Student: The target is a bacterial ribbon-helix-helix protein, CopG domain-containing: MEEMYSCDEPVGQRDRISIDVSDLREQIEQCRDDAAWSELPLSAKIRVLVKERLAELSPDKSSSFDS

The starting minibinder is: SENSSEEDEKIERIAKTLAELLFVLAVEDPDEAEELAEEIVEKLKKNRRLFRKFIREFERLFEENRDKLAKENPEALAAMERILRYLKRALRAS

Predicted starting complex, target first:
């Protein structure tokens, strides 16, 4: 789970890469391959990934939980 | 940590990923996408550079798919227009 979109997108390098919801959906469904992931609906998968990305913005995660 | 270039790469990666995730959700479940947009704004409003980049990435995805969405999923198109308007207003207010 290091980088879901880490590859260098080659805009205009070969053929134009078409952005399609189906391509993104497939990446989300396949980014983890455990049984728990396959049981989650897509909206739940998306919320997990969003929370993980937002967690990267808080380097002081070891500080007090609510204070 | 040592220079700002690592932070810039992280900002761009996170902004693009968040925008793509929100875009996919808006197609699948527009009401959930509007809720997720509010959650993202709450977390990003203190990080204006990331917030700006996130909005630009989401707008790019919307414009690139506008014609397809209008034909295939006008409800998603309408939700994305509302989300984009909300994001831009939230940026101005932050």

Every structure and binding outcome here is predicted rather than measured.

The first step is E20L/E35W. Binder E20 lies against target L24, and E35 forms a salt bridge with target R47. Does the variant still hold on as well as before?

Tutor: No, it is predicted to hold on far less well, with no reliable pose. Losing the charge pair may matter, but either change could be responsible.

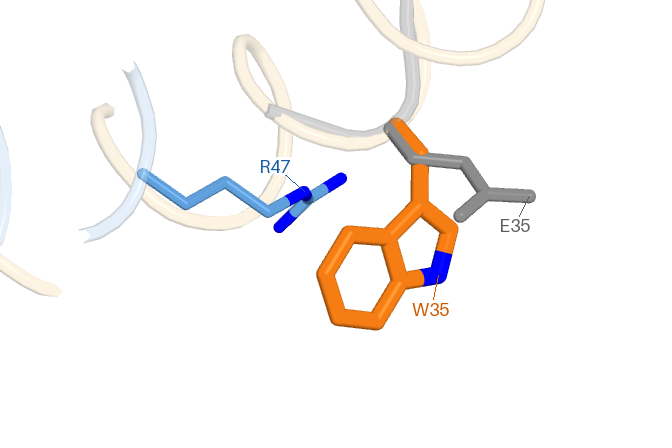
E35W overlaid on the parent's pose near target R47, with the old side chain gray, the new one orange and target residues blue. The close-ups each come from a single predicted structure, whose polar contacts are dashed; some don't hold up in repeat predictions, and the text doesn't count them.

Student: Binder L61 touches target I19. Is binding lower or higher after L61M?

Tutor: Neither; it is predicted to be essentially the same. Methionine makes no lasting contact, suggesting that this one is dispensable. The parent stays.

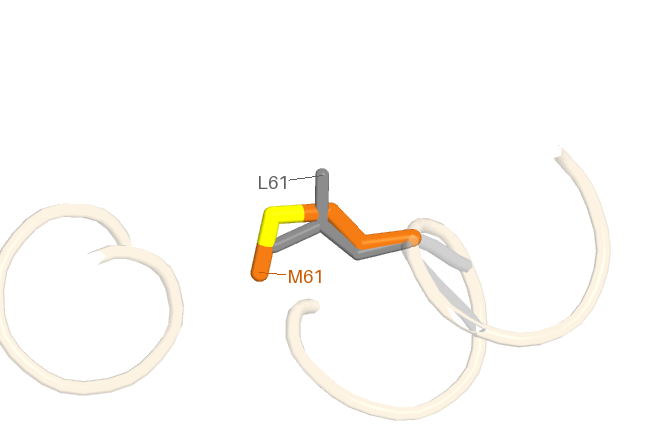
L61M, with the parent overlaid on the new pose.

Student: Binder K10 hydrogen-bonds to the backbone of target E56, K16 has no steady partner, E28 meets target R25 and L42, and L44 grazes target L54 and L57. How does K10R/K16F/E28I/L44R alter the interaction?

Tutor: The modelled interaction is greatly diminished, leaving no credible pose. Removing E28's salt bridge or putting charge at hydrophobic position 44 could contribute.

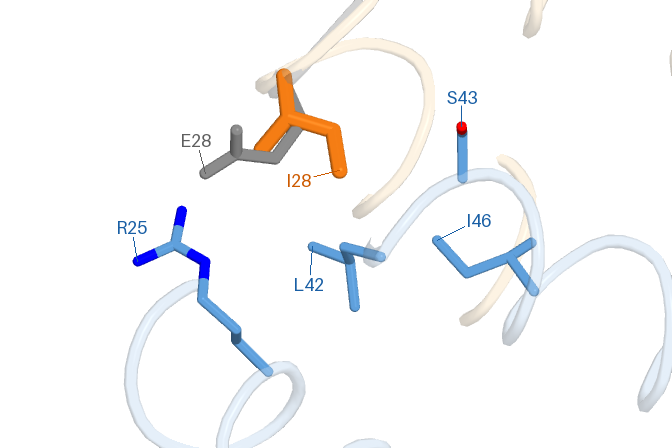
E28I overlaid on the parent's pose, with target R25, L42, S43 and I46.

Student: Binder L18 sits against target V50, R53 and L54. Would L18R be a stronger or weaker candidate?

Tutor: Far weaker, the prediction suggests, and no dependable pose emerges. Arginine probably forces charge into a greasy patch, beside the already positive R53.

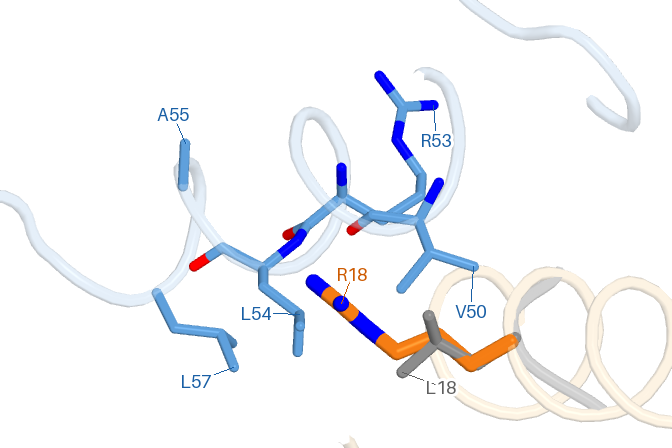
L18R overlaid on the parent's pose, with target V50, R53 and L54.

Student: Binder E20, F23, L36 and K43 touch target L24, V21, V50 and L54, respectively. Does E20Q/F23M/L36K/K43E leave binding unchanged?

Tutor: No, predicted binding goes down sharply, and placement becomes uncertain. Lysine against nonpolar target V50 is one suspect among the four changes.

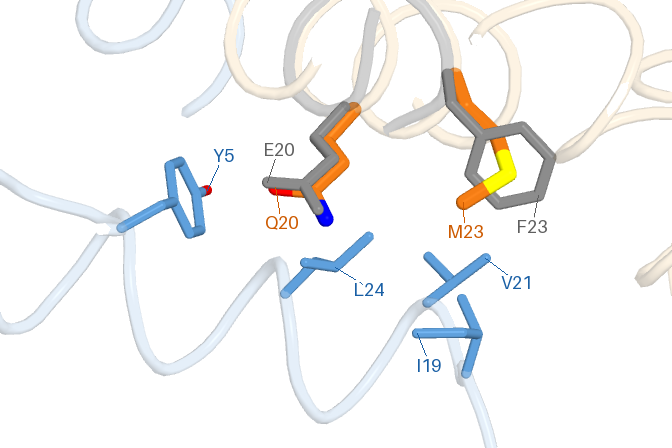
E20Q/F23M overlaid on the parent's pose, with target Y5, I19, V21 and L24.

Student: Binder E28 and E32 form salt bridges with target R25 and R47, respectively. Does E28Q/E32S hold on as well as the parent?

Tutor: Yes, about as well in the model. Q28 keeps E28's contact with target L42, while S32 only brushes R47. Both bridges disappear, so neither seems essential here. The parent stays.

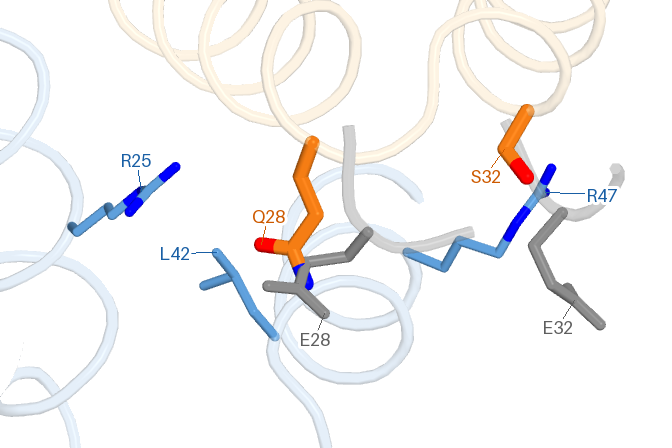
E28Q/E32S with target R25, L42 and R47.

Student: Binder L50, in the third helix, rests on target L57. Is binding lower or higher after L50V?

Tutor: Higher, as predicted for this variant, which becomes the parent. Valine still meets L57. Binder I14 gains contact with target R53 and binder L44 with target L54, while F23 loses target V21. The smaller side chain may let neighbouring helices settle closer to the target.

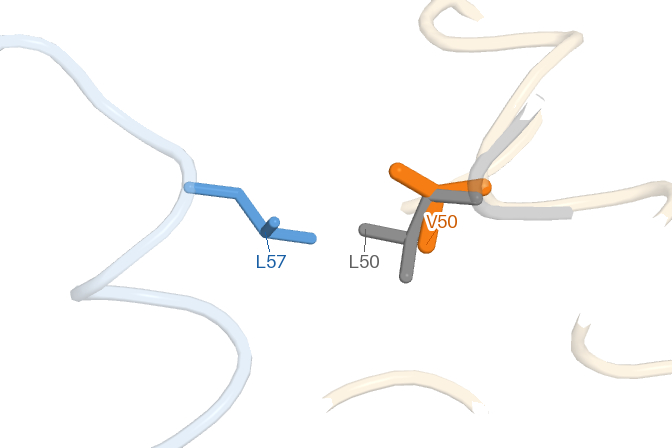
L50V with target L57.

Student: In the binder's first helix, T17 touches target R53, and L25 touches target S43 and I46. How does T17D/L25M alter the interaction?

Tutor: The predicted interaction is enhanced, and both changes carry forward. Each keeps its partners, while binder F23 regains target V21 and L36 picks up target R47. Aspartate may complement R53's positive charge, and flexible methionine may fit better, but their effects cannot be separated.

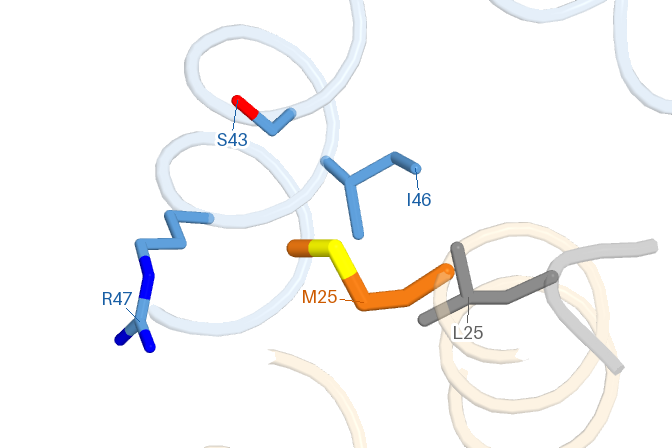
L25M with target S43, I46 and R47.

Student: Binder N47, in a loop, grazes target L57, and E64 touches target S18. Would N47R/E64R be a stronger or weaker candidate?

Tutor: Neither; it seems equivalent in the model. Binder R47 lies against L57 and hydrogen-bonds to its backbone. R64 pairs with target D20, but binder K68 loses that same partner, and R64 nears the positive target R16. Gains and costs may cancel, and the parent stays.

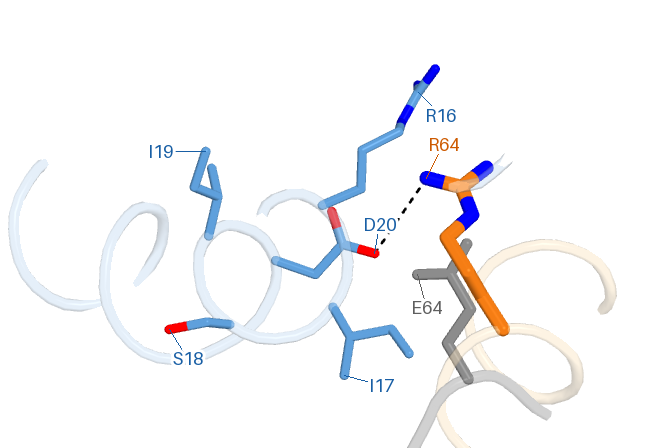
E64R with target R16, S18 and D20.

Student: Binder L44, in the second helix, contacts target L54. Does L44F leave binding unchanged?

Tutor: No, computed binding goes down. The ring reaches both target L54 and L57, but binder L36 loses target R47, and K68 loses its bridge to target D20. Extra bulk may shift the binder at the expense of contacts elsewhere.

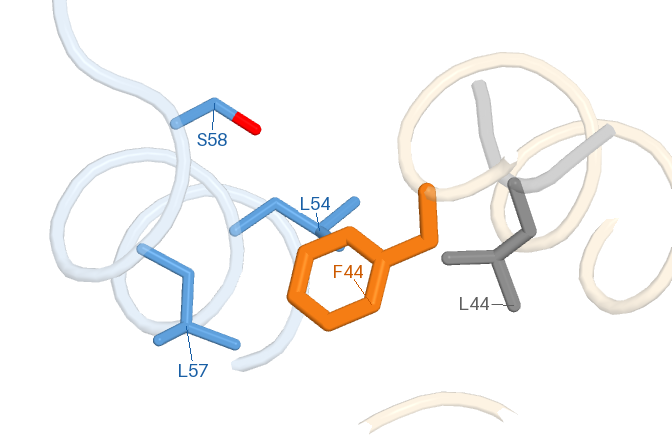
L44F with target L54, L57 and S58.

Student: Binder N47 only skims target L57. Does N47D hold on as well as before?

Tutor: Yes, it is expected to hold just as well. Aspartate finds no stable partner, and binder E35 loses its bridge to target R47 at little apparent cost. The change is not kept.

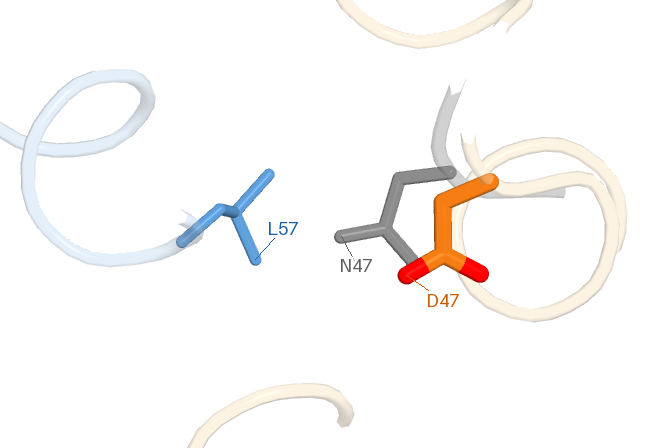
N47D with target L57.

Student: Binder K43 touches target L54, K68 pairs with target D20, and K16 and K88 lack steady contacts. Is binding lower or higher after K16R/K43H/K68Y/K88R?

Tutor: Higher, by the prediction, making this the parent. H43 still meets L54, Y68 gives up the bridge and just brushes target S18, and neither arginine steadily engages the target. These contacts do not explain the gain, and no single change can take credit.

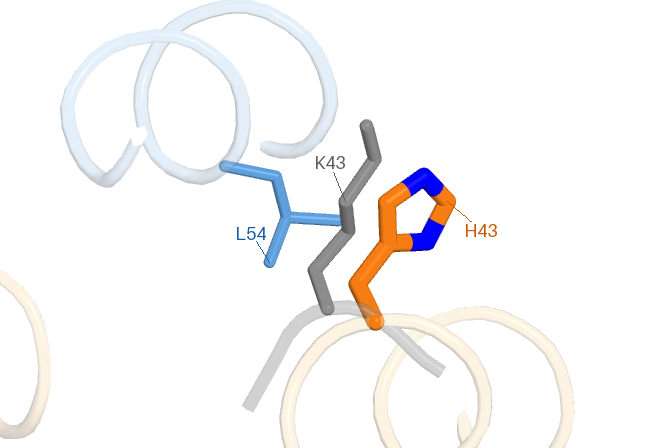
K43H with target L54.

Student: Binder I14 touches target R53, E56 and L57, and F23 touches target V21 and L24. E28 meets target R25 and L42, and L44 meets target L54. How does I14K/F23M/E28R/L44F alter the interaction?

Tutor: The computed interaction is greatly diminished, with no trustworthy pose. K14 and R28 would each put positive charge near a target arginine, and L44F is already unfavourable alone in the previous parent, so several costs may combine.

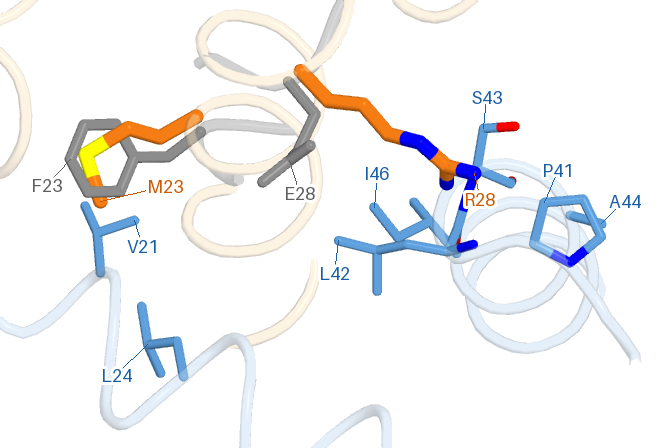
E28R/F23M overlaid on the parent's pose, with target V21, L24, L42 and I46.

Student: Binder E32 now hydrogen-bonds to target S43. Would E32D be a stronger or weaker candidate?

Tutor: Far weaker, it seems, with no convincing pose predicted. Aspartate might fall short of S43, yet the small serine is tolerated alongside E28Q in the starting design. The contacts do not explain so large a drop.

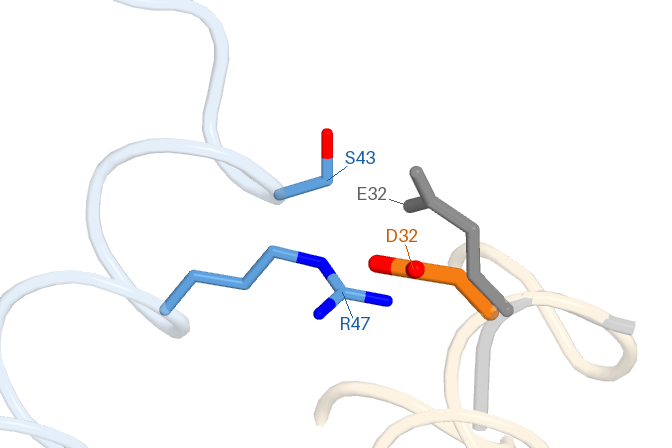
E32D overlaid on the parent's pose, with target S43 and R47.

Student: Binder L21 nestles among target I28, I46, L49 and V50, while E32 bonds to target S43. Does L21W/E32K leave binding unchanged?

Tutor: No, predicted binding falls steeply, and the pose is unresolved. Tryptophan may overfill the pocket, and lysine may be repelled by target R47. Either could suffice.

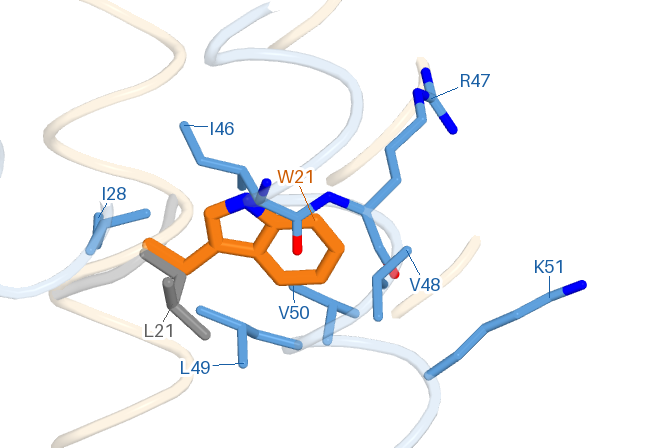
L21W overlaid on the parent's pose, with target I28, I46, L49 and V50.

Student: Binder L21 fills that pocket, L18 meets target V50, R53 and L54, E20 touches target L24, and E35 pairs with target R47. Does L18I/E20D/L21F/E35A hold on as well as before?

Tutor: No, it is modelled as holding far less well, without a reliable pose. Positions 18 and 21 stay hydrophobic, so shape may matter there, although the two glutamate changes could also be responsible.

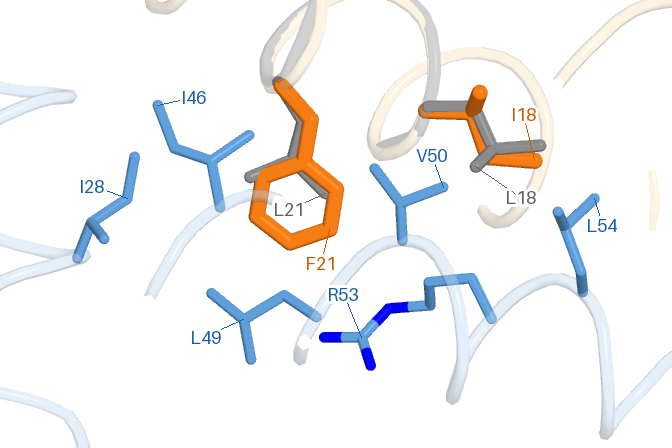
L21F/L18I overlaid on the parent's pose, with target I28, I46, L49, V50, R53 and L54.

Student: Binder V24 lies against target L24, I28 and I46. Is binding lower or higher after V24G?

Tutor: Much lower in the prediction, with no clear placement. Glycine removes the side chain covering that patch and probably also loosens the first helix.

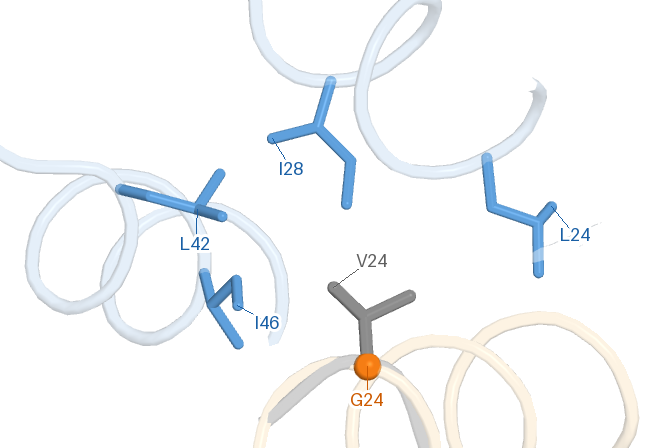
V24G overlaid on the parent's pose, with target L24, I28, L42 and I46.

Student: Which design comes out best overall?

Tutor: The one carrying L50V, T17D/L25M and K16R/K43H/K68Y/K88R. It is predicted to bind far better than the start, with a confidently modelled interface: SENSSEEDEKIERIARDLAELLFVMAVEDPDEAEELAEEIVEHLKKNRRVFRKFIREFERLFEENRDYLAKENPEALAAMERILRYLRRALRAS

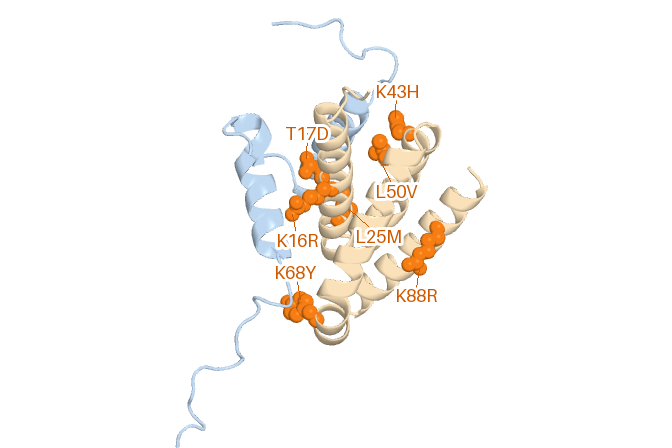
The final complex, with the target pale blue, the binder pale orange and side chains that differ from the start as orange spheres.

Student: What does this target want from a binder?

Tutor: The predictions favor a hydrophobic face on the binder's first helix, with I14, L18, L21, V24 and M25 covering target L24, I28, I46, L49, V50, L54 and L57. Single changes make the clearest case for keeping nonpolar side chains at 18 and 24. Binder L36, I40, L44 and V50 extend that surface, where modest size is preferred: leucine over phenylalanine at 44, and valine over leucine at 50.

Around this core, the favored design sets acids against the target's arginines: binder D17 with R53, E28 with R25, and E35 and E39 with R47. Some bridges appear expendable. Binder K10 hydrogen-bonds to the backbone of target E56, and E32 to target S43.

The predictions argue against arginine at binder position 18, glycine at 24 and aspartate at 32. Less certainly, since those changes come in groups, they also disfavor aromatic rings at 21 and positive charge at 14, 28, 32, 36 or 44.